Editing a minibinder against a MarR-type protein

A protein surface that mixes exposed hydrophobic side chains with charged ones poses a double problem: a binder must cover the greasy parts while giving the nearby charges either a partner or access to water. Such a site, on an HTH marR-type domain-containing protein from Bacillota, was the target of a 93-residue helical minibinder. Nothing here was measured; structures and outcomes alike were predicted.

Target sequence: MPKLNKIDASLMVGLSRITNYLQHEVSLLCSQYDLTLTQFAILEVLHSKGELLVGEIQKSILSTPGNVPYVINNLIKKGLVTKMNVESDKRYSIISLTPAGREKILKILPAHDELLTEKFGVLAISEKDELISLIFKFRKRLKGVENR

Starting binder: DALKIMDEIFKNKNADDEDFLKLLRLFVKLYKKSKDKDEAFKFLEYIVEKYRRLDDKFSYVKAAIYDALFDIGEKLSDEDFERLMKLVKKMNQ

Structure prediction before any mutation:
């Protein structure tokens, strides 16, 4: 049965190569603005979703390593975000962009959008819509992983 | 509460991308909490139709809908996923 799962293995390899390539390109862009990829991801999610609890940030960027509280503290030291403790429980801390943090993310976003437009420009609009649909099918089947 | 936010934004003829994002975040919250998902979808269809006439924002509107789809995640039923993709396909025309 040597042909079984050959297409599935090709899909895994292809998806992994695309993901690594895109993350590397975004990381290079972030470094031009003195940010790591994880720092950029936190600023971006705060920009797009507004202020969030630390746990909501961790859930939103779960695909990145689990040093989110450490990265948040570094962003506080850089003056890009603030933390407001609701109680003595740090899981209930609210993280918000500062004016400097908002300025920083707004400066990066046009370059980030241009980079993604270039990289995904090999696909027609209908192909992008189809790819999104296919990706979402995997997310429904992997419910146990996301609930963790 | 959704109707008041929607009324305030659309009465202000200077509605922009930030106003659309606020409405989409409200849609995500309504969808996750509502027992009747159809009301949340009627709200979504309404805001998409209002912003569809801003042709310069068409790709931005679609991208924001995809973000909402991923934010809902596993709570999005197969039926509602298909309904959402039909809405997106109409935006291509």
């Amino acid at each position: 049965m040597p042909k079984l799962n050959k297409i599935d293995a090709s899909l895994m390899v292809g998806l992994s190569r695309i993901t690594n390539y895109l993350q590397h390109e975004v990381s290079l862009l972030c470094s031009q603005y003195d940010l790591t990829l994880t720092q950029f991801a936190i600023l971006e999610v705060l920009h797009s979703k507004g202020e969030l609890l630390v746990g909501e940030i961790q859930k939103s960027i779960l695909s990145t390593p689990g040093n989110v509280p450490y990265v948040i503290n570094n962003l506080i030291k850089k003056g890009l975000v603030t933390k407001m403790n609701v109680e003595s429980d740090k899981r209930y801390s609210i993280i918000s962009l500062t004016p400097a943090g908002r300025e920083k993310i707004l400066k990066i976003l046009p370059a980030h959008d241009e980079l993604l437009t270039e990289k995904f420009g090999v696909l027609a609009i209908s192909e992008k819509d189809e790819l999104i649909s296919l990706i979402f099918k995997f997310r429904k089947r992997l419910k146990g992983v996301e609930n963790r | 509460d959704a109707l008041k936010i929607m009324d305030e934004i659309f009465k202000n003829k200077n509605a922009d991308d930030e106003d659309f994002l606020k409405l989409l975040r409200l849609f995500v919250k309504l969808y996750k909490k509502s027992k009747d998902k159809d009301e949340a979808f009627k709200f979504l269809e309404y805001i998409v139709e209002k912003y569809r006439r801003l042709d310069d924002k068409f790709s931005y509107v679609k991208a924001a809908i995809y973000d909402a789809l991923f934010d809902i995640g596993e709570k999005l039923s197969d039926e509602d996923f298909e309904r959402l993709m039909k809405l997106v396909k109409k935006m291509n025309q």

In the starting model, binder helices 4 and 5 laid Y66, L69, F70 and F81 over a hydrophobic patch formed by target I132, I135 and F136. Binder K62, D71 and D78 formed salt bridges with target D129, K49 and K140, respectively. In each round, a script edited the best design so far, called the incumbent.

In round 1, with L76->V, the binder was predicted to bind about as tightly as before. L76, in the loop between helices 4 and 5, had made a backbone hydrogen bond to target K140. The shorter, branched valine instead rested against target F136, apparently an even trade. The incumbent kept its leucine.

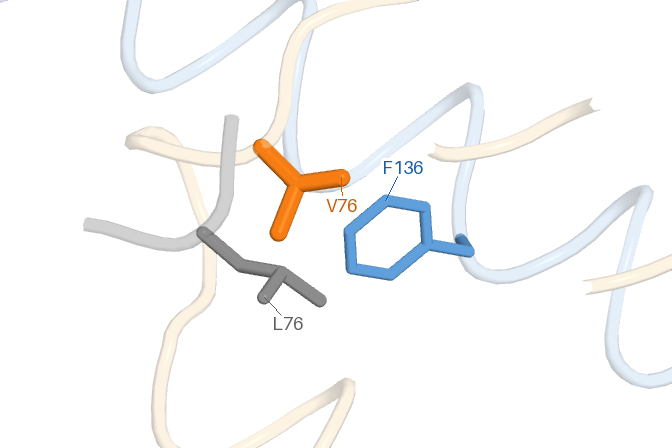
Binder edit L76->V beside target F136, with the old side chain in gray, the new one in orange and the target residue in blue. In every panel, a dashed line is a polar contact in that particular model; the text goes by what most predictions agree on, which may be fewer bonds.

In round 2, the predicted outcome of Y60->F was essentially no change in binding. In this pose, neither ring at this helix 4 position made lasting contact with the target, so removing the hydroxyl probably mattered little. Binder K62 stopped packing against target D129, and the edit was not kept.

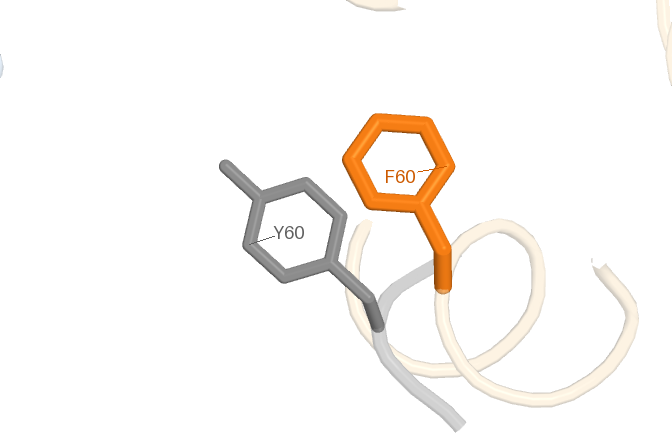
Binder edit Y60->F, with no target residue near enough to draw.

Round 3 put D7->E in helix 1: likely a poorer binder than the incumbent, by prediction. D7 had no persistent target contact, yet with its side chain one methylene longer the binder could not be placed reliably on the target. The contacts did not explain the loss, and D7 stayed.

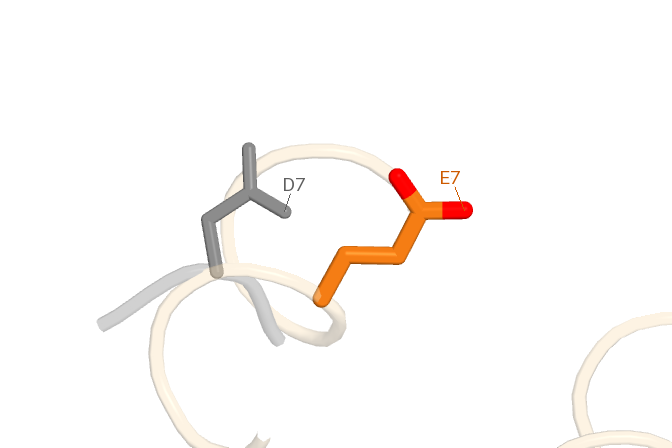
Binder edit D7->E laid onto the earlier design's pose, with no target residue in drawing range.

Round 4 made E45->R in helix 3, and binding was expected to be better. Neither the acid nor the arginine held a contact with the target, but the binder shifted. On helix 2, binder L21 now packed against target H47 and S48, and binder R25 against target G50. Meanwhile binder K62 and Y66 let go of target D129. The charge reversal may have acted indirectly, favoring a pose that brought in more of helix 2. This variant became the incumbent.

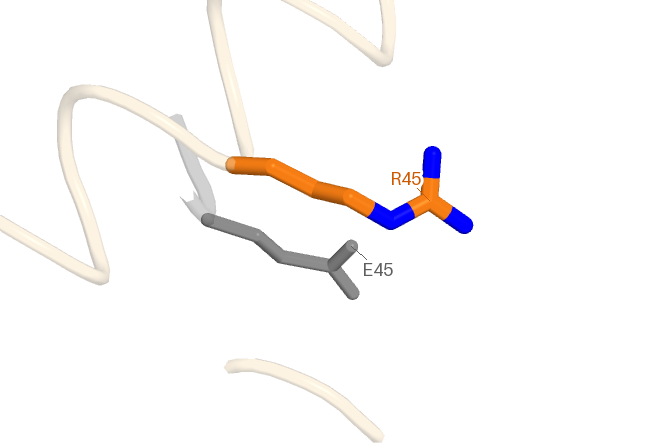
Binder edit E45->R, with no target residue close enough to show.

Round 5 assessed D1->S, E18->T and D71->E together, and modelled binding was far weaker than the incumbent's, with no trustworthy pose. Binder D1, at the chain's start, had no stable partner, and E18 on helix 2 only grazed target H47 and R102. D71 on helix 4 had formed salt bridges with target K49 and R139. A longer acid might fit poorly between those charges, but no single edit could be blamed. All were discarded.

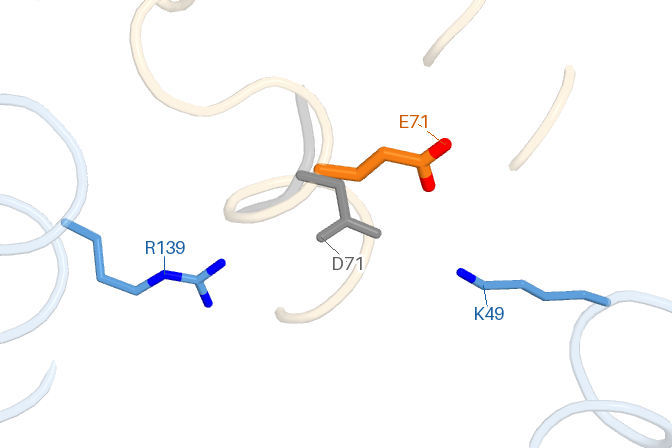
Binder edit D71->E with target K49 and R139.

In round 6, the variant with Y66->M, E74->D and L76->M was predicted to show far weaker binding, and its placement was uncertain. On helix 4, Y66 had packed against target I132, while E74 had lain along target R139 and K143, forming a salt bridge with the arginine. Loop residue L76 had its backbone bond to target K140. Losing a ring or shortening the acid's reach could each have hurt, though the edits were not separated. The incumbent stood.

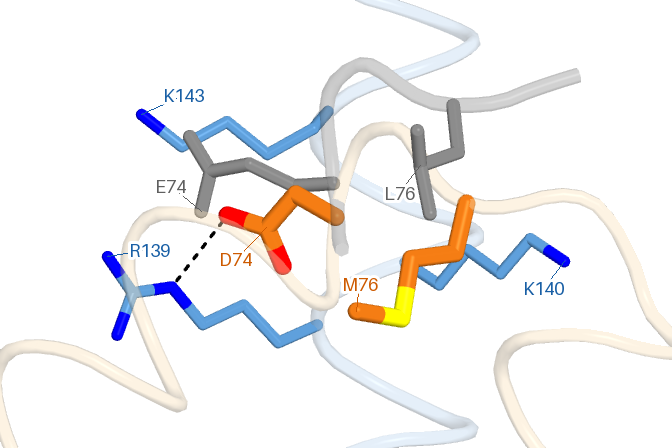
Binder edits E74->D and L76->M with target R139, K140 and K143.

In round 7, with K11->N, K32->E and K75->E, the binder appeared in the model to bind more tightly. Positions 11 and 32, on helices 1 and 2, had no regular contact before or after. On helix 4, E75 gained a salt bridge to target K143, where the old lysine had offered only a like charge. That pairing was the most visible explanation, although the other edits, which also removed positive charge, may have contributed. All three were carried forward.

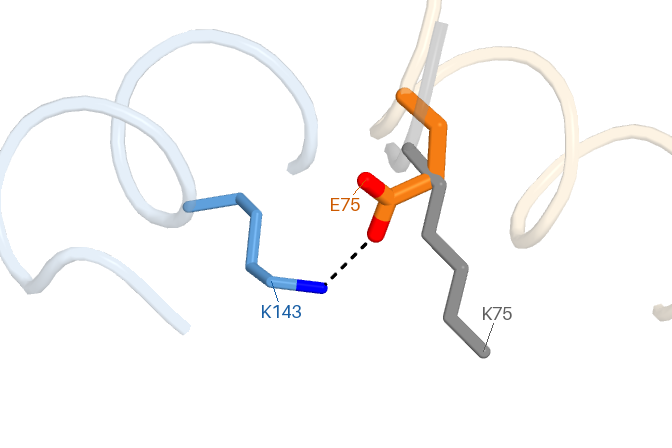
Binder edit K75->E with target K143.

In round 8, the computed outcome of L84->M was a large loss. L84 on helix 5 had only brushed target F136, and methionine did not keep even that. The binder moved: L21 left target H47 and S48, R25 lost its hydrogen bond to the target H47 backbone, and binder K62 and Y66 returned to target D129. The branched leucine may have supported the incumbent's pose in a way that flexible methionine could not. L84 was retained.

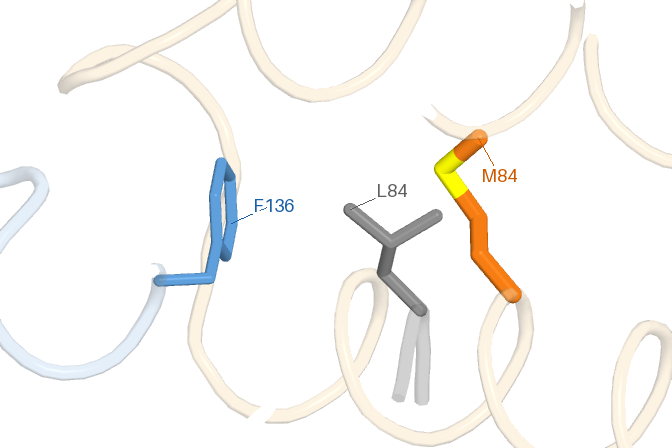
Binder edit L84->M with target F136.

Round 9 put L76->D in the loop: by prediction, a far poorer binder than the incumbent, with no dependable pose. The old hydrogen bond to target K140 used the backbone, which aspartate also has, so that contact alone did not explain the result. Replacing a hydrophobic side chain with a short, charged one perhaps unsettled the loop. The edit was dropped.

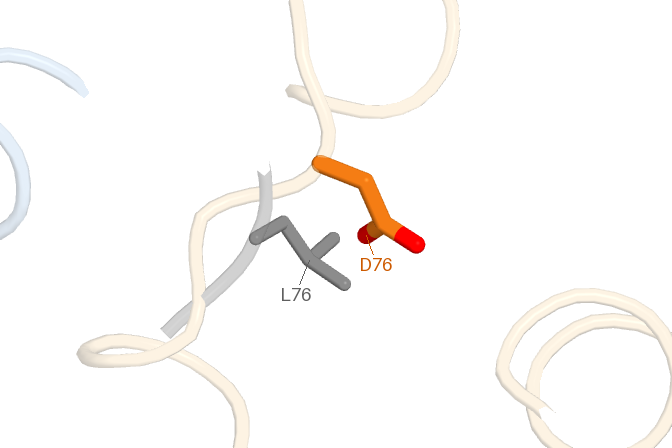
Binder edit L76->D laid onto the earlier design's pose, with no target residue near enough to draw.

Round 10 made F70->W on helix 4, and binding was expected to be far poorer. F70 had nestled against target I132, I135, F136 and R139. Tryptophan kept all but I132, and the pose shifted. Binder L21 lost target H47 and S48, and binder R25 lost its bond to H47. New polar contacts, from binder K62 and Y66 to target D129 and from binder E82 to target K137, did not compensate. The larger ring probably could not fit without displacing helix 2 from the target. F70 stayed.

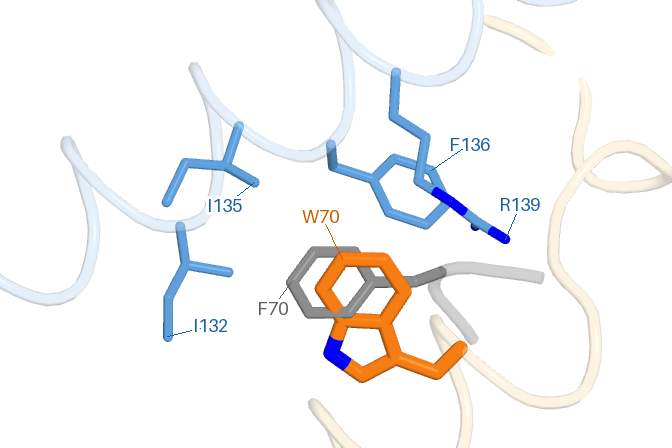
Binder edit F70->W with target I132, I135, F136 and R139.

Round 11 assessed Y60->F on the current incumbent, and predicted binding was stronger. Unlike in round 2, Y60 now lay against target E44, H47, S48 and L109, hydrogen bonding to the side chain and backbone of E44. Phenylalanine kept the packing and gave up the hydrogen bonds. Burying a hydroxyl costs its interactions with water, and those bonds may not have repaid the cost. An edit that had been neutral thus helped, presumably because the position had since entered the interface. This variant became the incumbent.

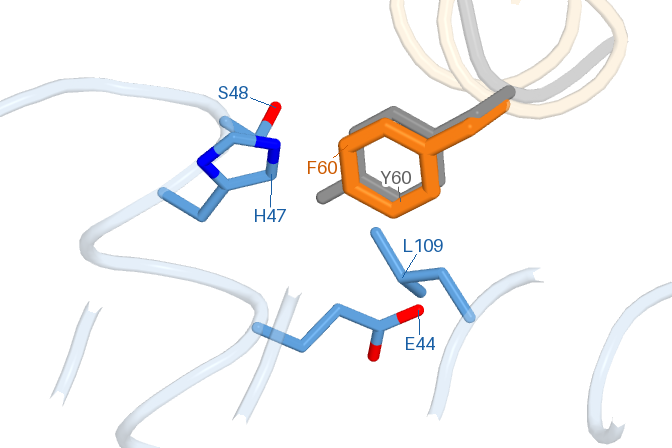
Binder edit Y60->F with target E44, H47, S48 and L109.

In round 12, the variant with D7->E, D71->E and L84->M was predicted to show far weaker binding. Position 7 remained out of contact, E71 lost the aspartate's salt bridges to target K49 and R139, and M84 lost the light touch on target F136. As the pose shifted, binder E18 parted from target R102, and binder L21 from target H47 and S48, while contacts formed with target D129 and F136. L84->M had already been very costly alone, so the other edits' share was unclear. None was kept.

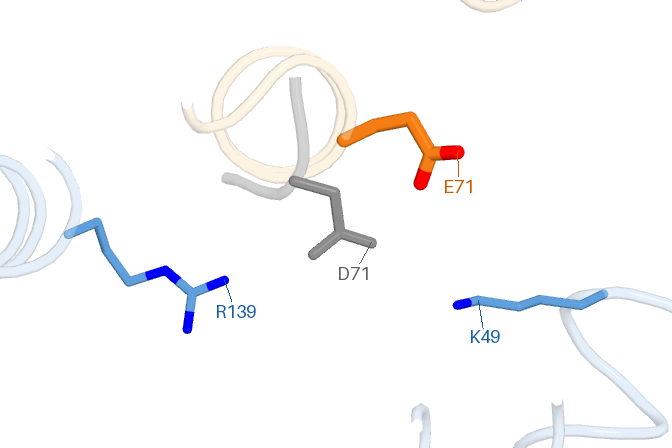
Binder edit D71->E beside target K49 and R139.

In round 13, with L84->M alone, the binder appeared in the model to bind far less tightly. Position 84 again lost target F136, and helix 2 gave up the same contacts with target R102, H47 and S48. Binder Y66 gained a hydrogen bond to target D129, and binder L76 leaned on target F136. This edit was therefore enough to cause a loss like that of round 12, even with F60 present. The incumbent was unchanged.

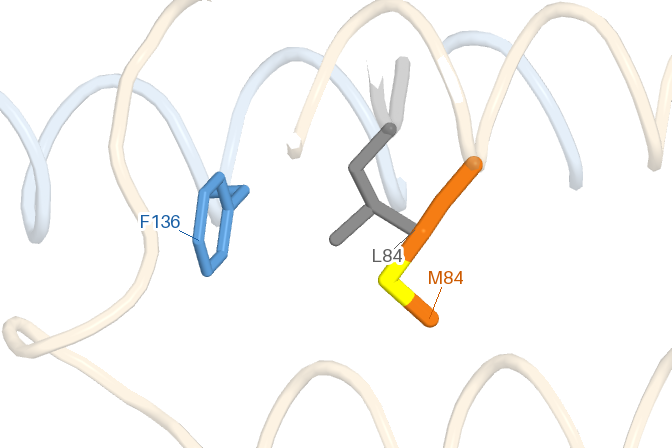
Binder edit L84->M beside target F136.

In round 14, the computed outcome of N12->D, E79->K and K90->E was a large loss. Position 12 lay in a loop and the others on helix 5, and none engaged the target consistently before or after. Yet the binder shifted, gaining contacts with target D129 and F136, while its E18, L21 and R25 lost target R102, H47 and G50, respectively. Redistributed charge might have favored that pose, but direct contacts offered no explanation. The edits were discarded.

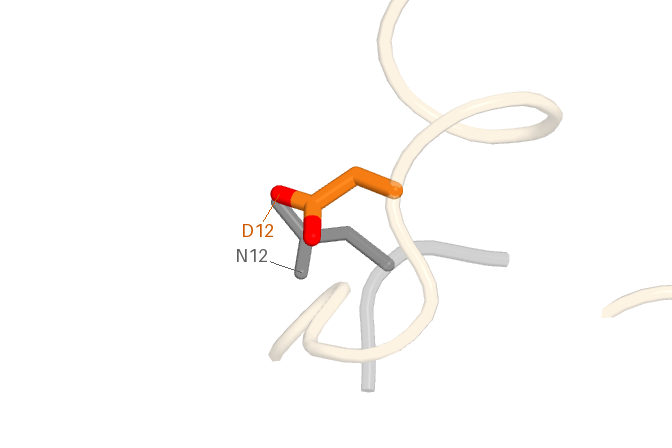
Binder edit N12->D, with no target residue close enough to show.

Round 15 put L76->F in the loop: likely a far poorer binder than the incumbent, by prediction. Leucine had supported the backbone bond to target K140, whereas the variant had no reliable placement in which to read contacts. A rigid ring may have been too bulky for the turn between helices. L76 stayed.

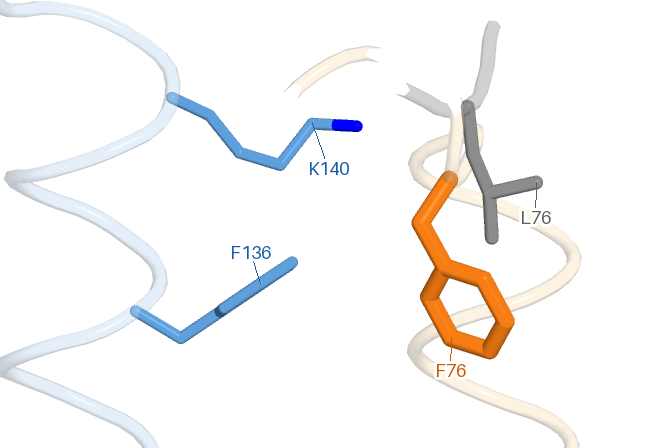
Binder edit L76->F with target F136 and K140.

The best design overall came from round 11 and carried K11->N, K32->E, E45->R, Y60->F and K75->E. It was predicted to bind far better than the start, with a confidently modelled interface.

Final binder: DALKIMDEIFNNKNADDEDFLKLLRLFVKLYEKSKDKDEAFKFLRYIVEKYRRLDDKFSFVKAAIYDALFDIGEELSDEDFERLMKLVKKMNQ

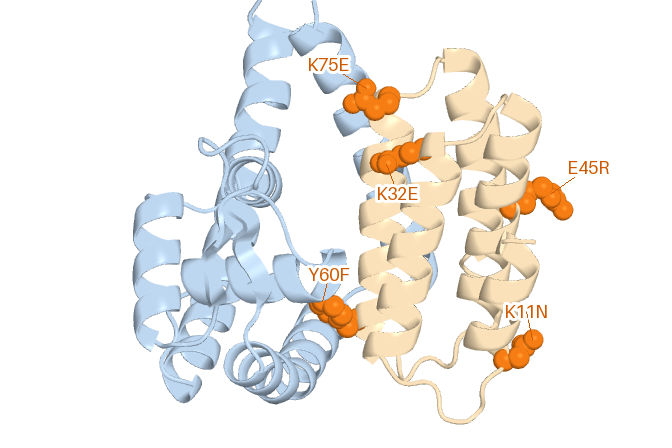
The whole final complex, with the target in pale blue, the binder in pale orange and the side chains that differ from the start as orange spheres.

The predictions favored a binder that spanned two patches. Over target I132, I135 and F136, they favored aromatic and aliphatic side chains: binder Y66, L69, F70, F81, M85 and V88. Size mattered, with phenylalanine much preferred to tryptophan at position 70. Around target H47 and S48, the best design used L21 for packing, R25 for hydrogen bonds to the target backbone, and a ring without a hydroxyl at position 60. Arginine at binder position 45 seemed to encourage this pose indirectly.

Around those patches, the favored design set acids against the target's basic residues. Binder E18 paired with target R102, binder D67 and D71 with target K49, binder D71 and E74 with target R139, binder E75 with target K143, and binder D78 with target K140. Binder S59 and N92 added hydrogen bonds to target D113 and D129. These roles came from the modelled structure, as none of these positions was edited alone.

The predictions disfavored methionine at binder position 84, glutamate at 7, and aspartate or phenylalanine at 76, where leucine served and valine was tolerated in the starting design. They also repeatedly disfavored variants that traded helix 2's hold near target H47 for extra bonds to target D129, so a new contact was best judged by what the rest of the interface gave up for it.